User: A phenylalanine sits beside a tyrosine in a helical stretch of my target, a nucleotidyltransferase family protein from Bacteroidota. How do changes to a nanobody fare against it?

Target: MLHPILQHKLPEVVAICKQHRVKQLYAFGSVCTDKFDSESDIDFIISFDDLYFDDYADNYFSLESQLSKTLGRNIDLVTDRTIQNPFFRKVIEKTKTPIYE

Starting nanobody: EVQLVESGGGLVQAGGSLRLFCAASGFTFRLKPDAWLRQAPGKRREWVALILPFGDTFYADSVKDRFTISRDNAKNTVSLQMNSLKPEDTAIYFCARRYRNAQLLWGQGTQVTVSS

Predicted complex (target, then binder):
């Protein structure tokens, strides 16, 4: 289940996703487990609707910034293309939790 | 205290190539996105290329197939290979990196001038 740091801010996270044309957002890793601690980053898997490059870059950086400010933690955004890596796929599939679709 | 330093710019003939480098000083490398931007005289700064922490790359349409962004984690550097340069590529080129707490840092830039 989601750690309270993320659970308590879900409405704000969803609003940020809508503002950035996010297609899907999943949490994964320690924030989805009992192992989340004061040193942990918050890890997300992200996909955007089809965007031109300029919009993609602006959305990626702005989204990361706003999520980090809202959650008070360092944010790692992993794209759909990275999920194809077998190492990260295994980690993601064990802990993946839907946040926005 | 934390600086990004661009290098590798210069004057080059149309059709030529240049390789830009971005080195970070004053902080430890982390797996964060890196980018190149450029600004021509009298124009707005525009994104040129983006490399994400796990290696995905994205490019502006105007440079696609001609420019390549890459990162060397061992040297803590990001580079931009620019081939088939056109006069329209004349600009100051800046690298940008995400720093801790969602700070975006960028350097003072390196001039690229492409003569026709």
């Amino acid at each position: 289940m989601l750690h309270p740091i993320l659970q308590h801010k879900l409405p704000e996270v969803v609003a940020i996703c809508k503002q950035h044309r996010v297609k899907q957002l999943y949490a994964f890793g320690s924030v989805c487990t009992d192992k989340f601690d004061s040193e942990s980053d918050i890890d997300f898997i992200i996909s955007f609707d089809d965007l031109y490059f300029d919009d993609y870059a602006d959305n990626y950086f702005s989204l990361e910034s706003q999520l980090s400010k809202t959650l008070g933690r360092n944010i790692d955004l992993v794209t759909d293309r990275t999920i194809q890596n077998p190492f990260f796929r295994k980690v993601i599939e064990k802990t993946k939790t839907p946040i926005y679709e | 205290e934390v600086q990004l330093v661009e290098s590798g710019g210069g004057l080059v003939q149309a059709g030529g190539s240049l390789r830009l480098f971005c080195a970070a000083s004053g902080f430890t490398f982390r797996l964060k996105p890196d980018a190149w931007l450029r600004q021509a005289p009298g124009k707005r700064r525009e994104w040129v290329a983006l490399i994400l922490p796990f290696g995905d790359t994205f490019y502006a349409d105007s440079v696609k197939d001609r420019f390549t962004i890459s990162r060397d984690n061992a040297k803590n550097t990001v580079s931009l290979q620019m081939n088939s340069l056109k006069p329209e590529d004349t600009a100051i080129y800046f690298c940008a990196r995400r720093y801790r707490n969602a700070q975006l840092l960028w350097g003072q830039g390196t001039q690229v001038t492409v003569s026709s």

Expert: All structures and outcomes here are predicted, not measured. Numbering runs sequentially along each chain, without an antibody scheme. Each step is compared with the parent sequence, the best design so far.

User: What about Y to W at position 59 and R to I at position 98?

Expert: The pair scores below the parent sequence. Neither design docks convincingly, so contacts cannot explain these CDR2 and CDR3 changes.

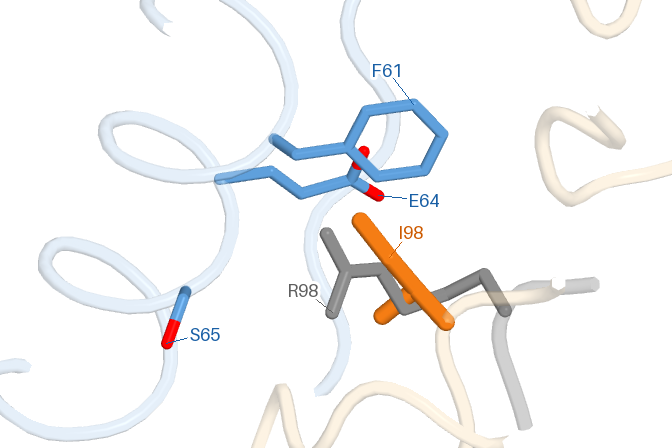
R to I at position 98 near target F61, E64 and S65, with old side chains gray, new ones orange and target residues blue. The close-ups each come from a single predicted structure, whose polar contacts are dashed; a bond that most other predictions lack is treated as absent in the text.

User: F to Y at position 54?

Expert: It scores about level. This adds a hydroxyl in CDR2, but the placement stays uncertain and the parent sequence stands.

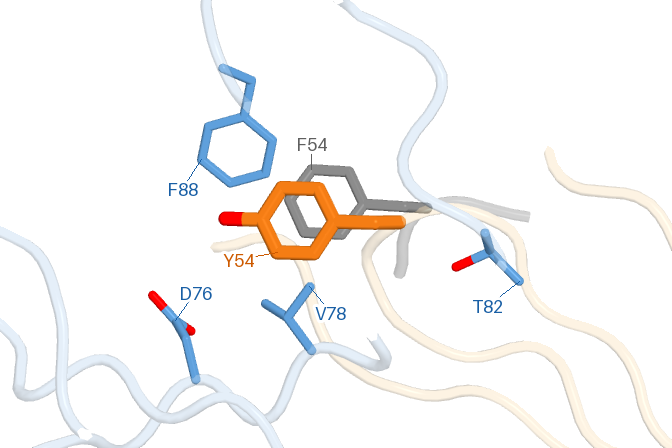
F to Y at position 54 near target V78, T82 and F88.

User: F to R at position 58, with Y to G at position 99?

Expert: Predicted affinity increases, and both changes are carried forward. A credible pose emerges, with CDR2's R58 against target F53 and Y56, despite the like charge of target R81 nearby. G99 in CDR3 makes no consistent contact. This step cannot divide the credit.

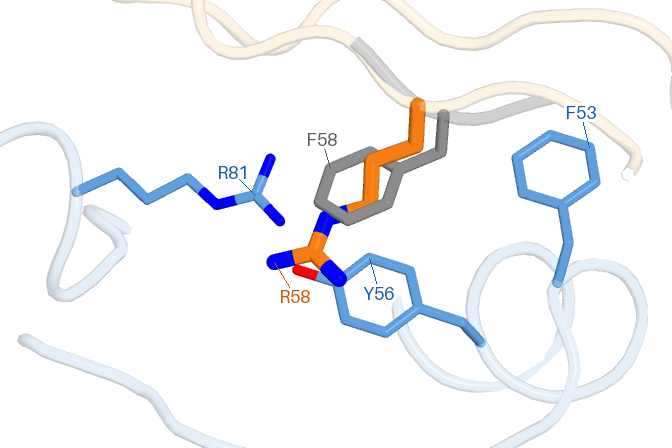
F to R at position 58 near target F53, Y56 and R81.

User: R to V at position 58 and A to T at position 102?

Expert: This scores below the parent sequence. Valine still meets target F53 and Y56, but binder L50 loses F53. In CDR3, T102 touches target S65 without alanine's backbone hydrogen bond. Either change could be responsible.

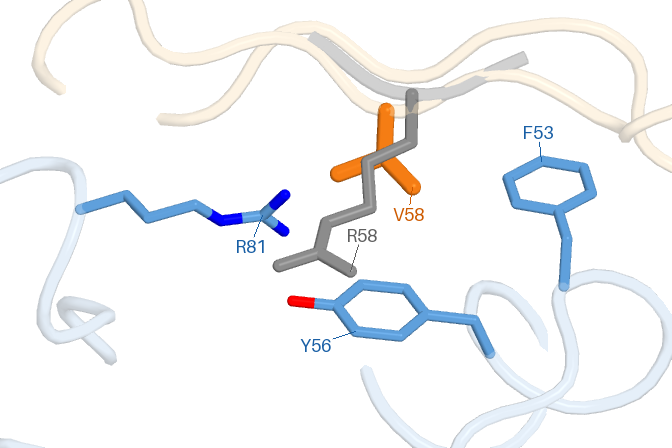
R to V at position 58 near target F53, Y56 and R81.

User: R to F at position 58 alone?

Expert: Predicted affinity decreases sharply, and the pose becomes unreliable. This isolates the arginine: G99 is not enough without it, and a ring is no substitute beside target F53 and Y56.

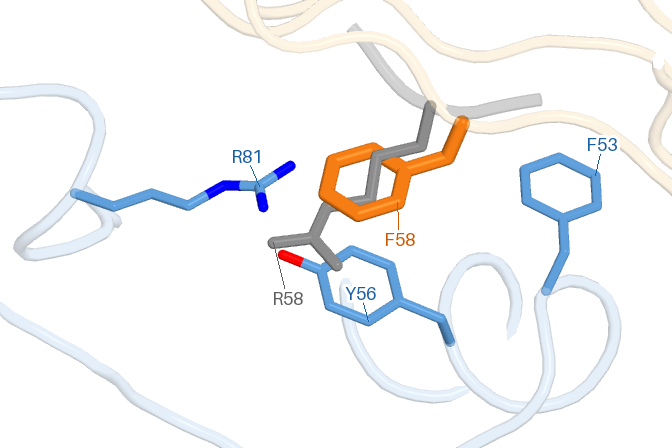
R to F at position 58 near target F53, Y56 and R81.

User: L to W at position 50, plus R to N at position 58?

Expert: The variant scores far below its parent, with no dependable pose. CDR2's L50 normally nestles among target F53, Y56, A57 and F61. Tryptophan may crowd that patch, though losing the arginine could suffice.

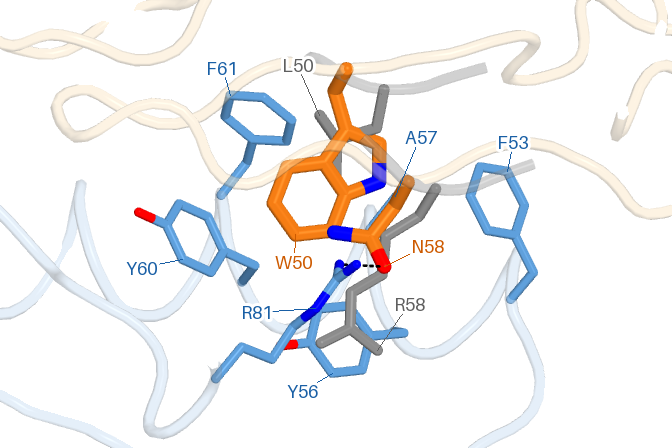
L to W at position 50 and R to N at position 58 near target F53, Y56, F61 and R81.

User: F to D at position 29 and F to Y at position 54?

Expert: Together they score above the parent sequence and replace it. Position 29 in CDR1 has no lasting contact either way. Y54 keeps target V78 and F88 but loses T82, so the contacts leave the gain unexplained.

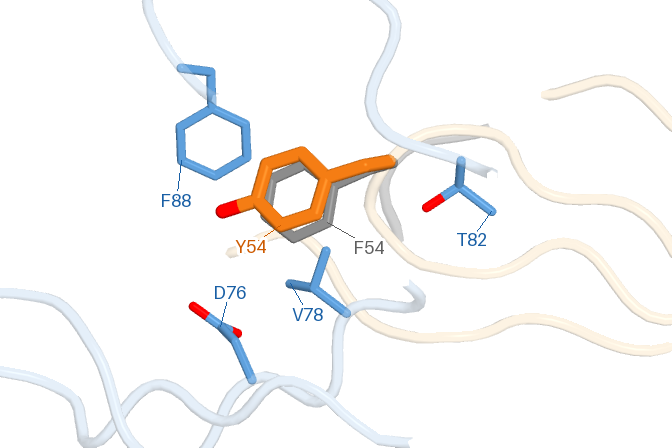
F to Y at position 54 near target V78, T82 and F88.

User: P to M at position 33, with R to D at position 58?

Expert: Predicted affinity decreases steeply, and no trustworthy pose remains. In the parent, CDR1's P33 rests on target Y60, F61 and E64, and R58 now hydrogen-bonds to target Y56. Aspartate might seem a natural partner for target R81, but it may lack the reach to cover the aromatic rings.

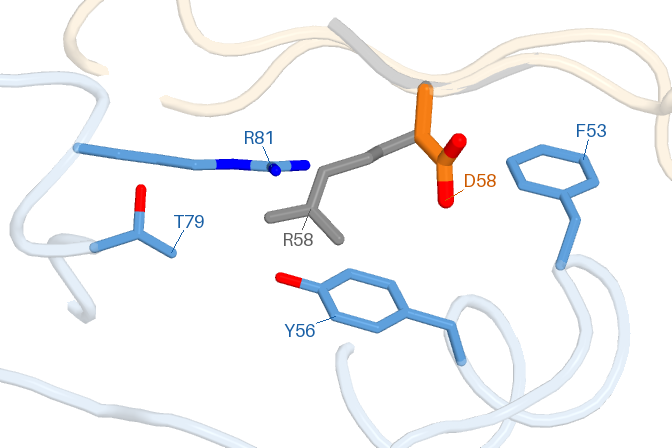
R to D at position 58, overlaid on the parent's pose, near target F53, Y56 and R81.

User: A to V at position 35 and R to H at position 98?

Expert: They score far below the parent and leave the docking uncertain. Binder A35 touches target F61, where valine may be too bulky. Binder R98 forms a salt bridge with target E64, which a shorter, mostly neutral histidine would probably not sustain.

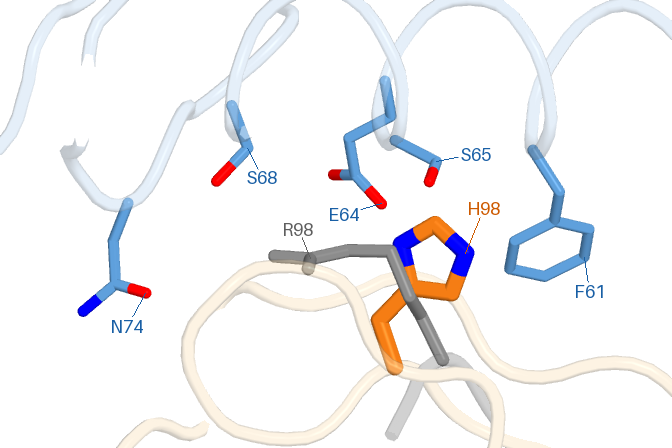
R to H at position 98 near target F61, E64 and S65.

User: P to L at position 53?

Expert: Predicted affinity increases, giving a new parent sequence. The CDR2 proline only grazes target Y60 and L77, whereas leucine packs against D76 and L77 on the target's strand. Binder L50 also picks up target A57. The longer nonpolar side chain plausibly fills spare room.

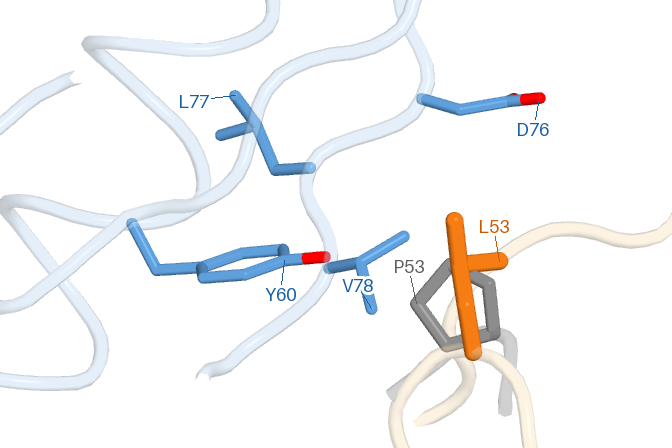
P to L at position 53 near target Y60, D76 and L77.

User: R to K at position 98?

Expert: Predicted affinity is essentially unchanged, so arginine stays. Lysine preserves the salt bridge to target E64 and adds a hydrogen bond to the target's F61 backbone. Either long, positive side chain seems to serve.

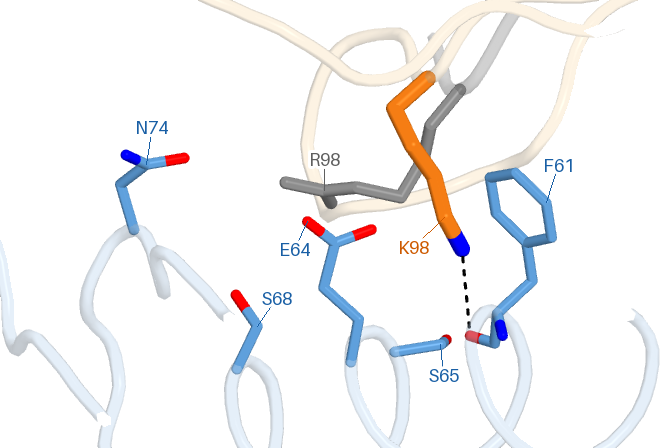
R to K at position 98 near target F61 and E64.

User: R to W at position 58 and A to N at position 102?

Expert: This lands far below the parent's score. Tryptophan keeps only packing on target Y56, and N102 merely brushes target S65 and S68, without the backbone bond. Binder W47 and L50 both lose target F53, suggesting a wider disturbance.

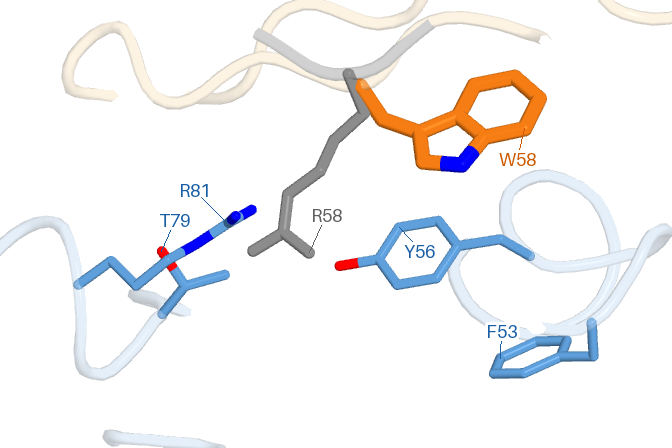
R to W at position 58 near target F53, Y56 and R81.

User: P to M at position 33, with T to E at position 57?

Expert: Predicted affinity decreases. Methionine retains target F61 but loses Y60, while CDR2's E57 preserves the backbone hydrogen bond to target R81. Binder K32 gains salt bridges to target E64 and D76, but framework W47 loses target D58 and F61. The new charge pairs apparently do not compensate.

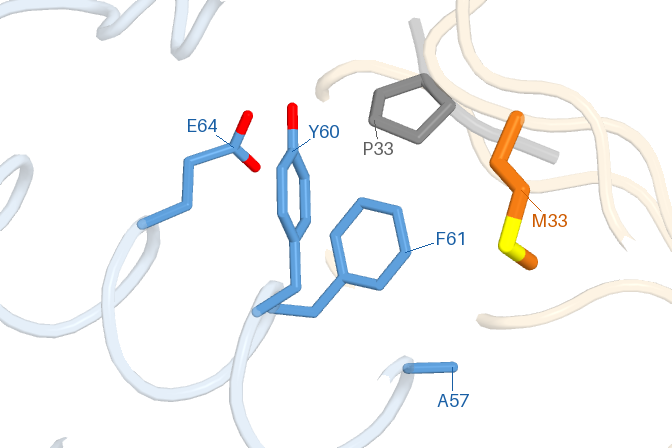
P to M at position 33 near target Y60, F61 and E64.

User: R to G at position 30 and R to F at position 58?

Expert: The pair scores far below the parent sequence. Glycine in CDR1 gives up a salt bridge to target D41 and packing on N74. Phenylalanine touches target F53 and Y56 but cannot hydrogen-bond, and binder T57 loses its bond to target R81. Since F58 is already costly alone, R30's share is unclear.

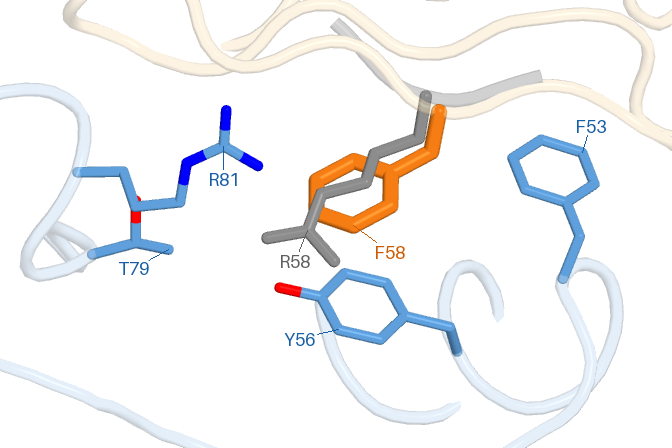
R to F at position 58 near target F53, Y56 and R81.

User: D to H at position 56, plus A to Y at position 102?

Expert: There is a large decrease in predicted affinity. CDR2's aspartate hydrogen-bonds to target T79 and pairs with R81, whereas histidine only touches T82. Y102 meets target S68 and forfeits the backbone bond to S65. Both losses may contribute.

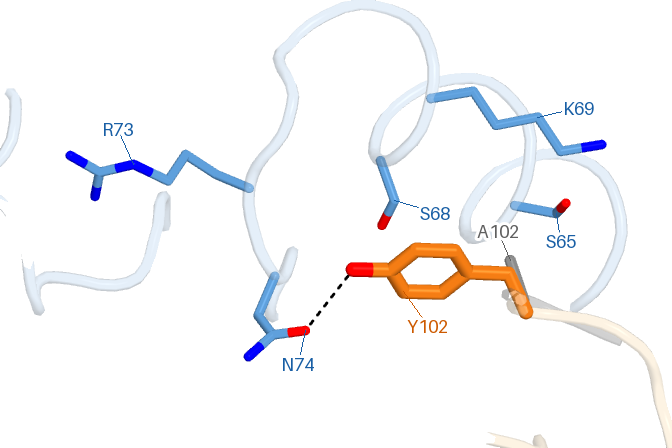
A to Y at position 102 near target S65, S68 and K69.

User: L to F at position 50 and Y to N at position 54?

Expert: These score far below the parent, with no convincing pose. Phenylalanine may overfill leucine's place among the target's aromatics, while asparagine removes the ring lying on target V78 and T82.

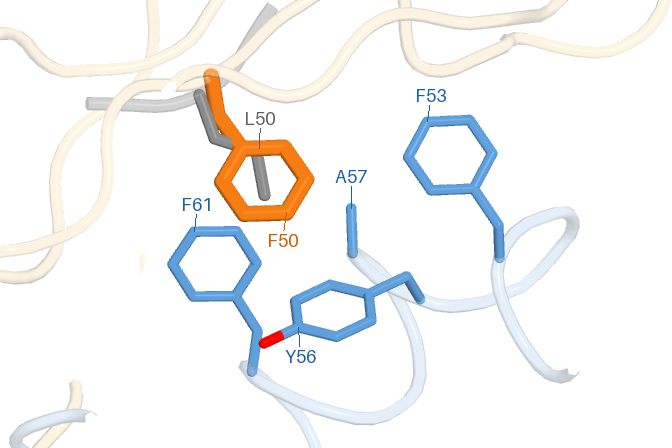
L to F at position 50 near target F53, Y56, A57 and F61.

User: Which design comes out best, and what does this target want?

Expert: The best carries D29, L53, Y54, R58 and G99. It scores far above the start, with a moderately confident predicted interface.

Final nanobody: EVQLVESGGGLVQAGGSLRLFCAASGFTDRLKPDAWLRQAPGKRREWVALILLYGDTRYADSVKDRFTISRDNAKNTVSLQMNSLKPEDTAIYFCARRGRNAQLLWGQGTQVTVSS

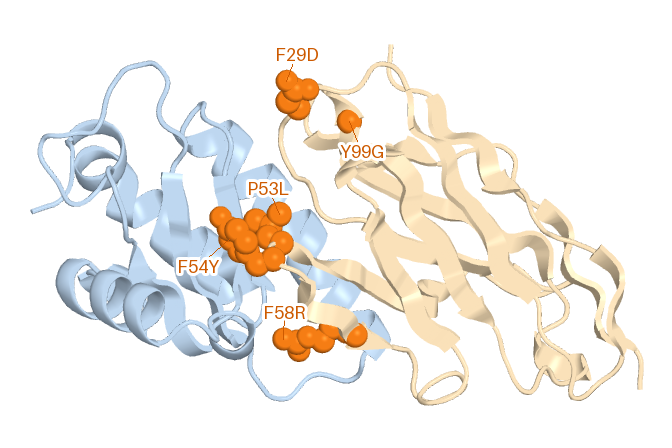
The final complex, with target pale blue, binder pale orange and changed side chains as orange spheres.

The predictions favor covering target F53, Y56, A57, Y60 and F61 with the binder's W47, L50, P33 and R58. Arginine at 58 has the clearest support, probably because it combines long-reaching packing with a hydrogen bond. Leucine at 53 is favored against target D76 and L77, with an aromatic ring at 54 beside V78.

Around that core, the favored designs match charges: binder D56 with target R81, arginine or lysine at 98 with target E64, and binder R30 with target D41. A small alanine at 102 keeps the backbone bond to target S65.

The predictions argue against replacing R58, neutralizing those charge pairs, or adding bulk at binder positions 33, 35, 50 and 102, though most of these cautions rest on paired changes.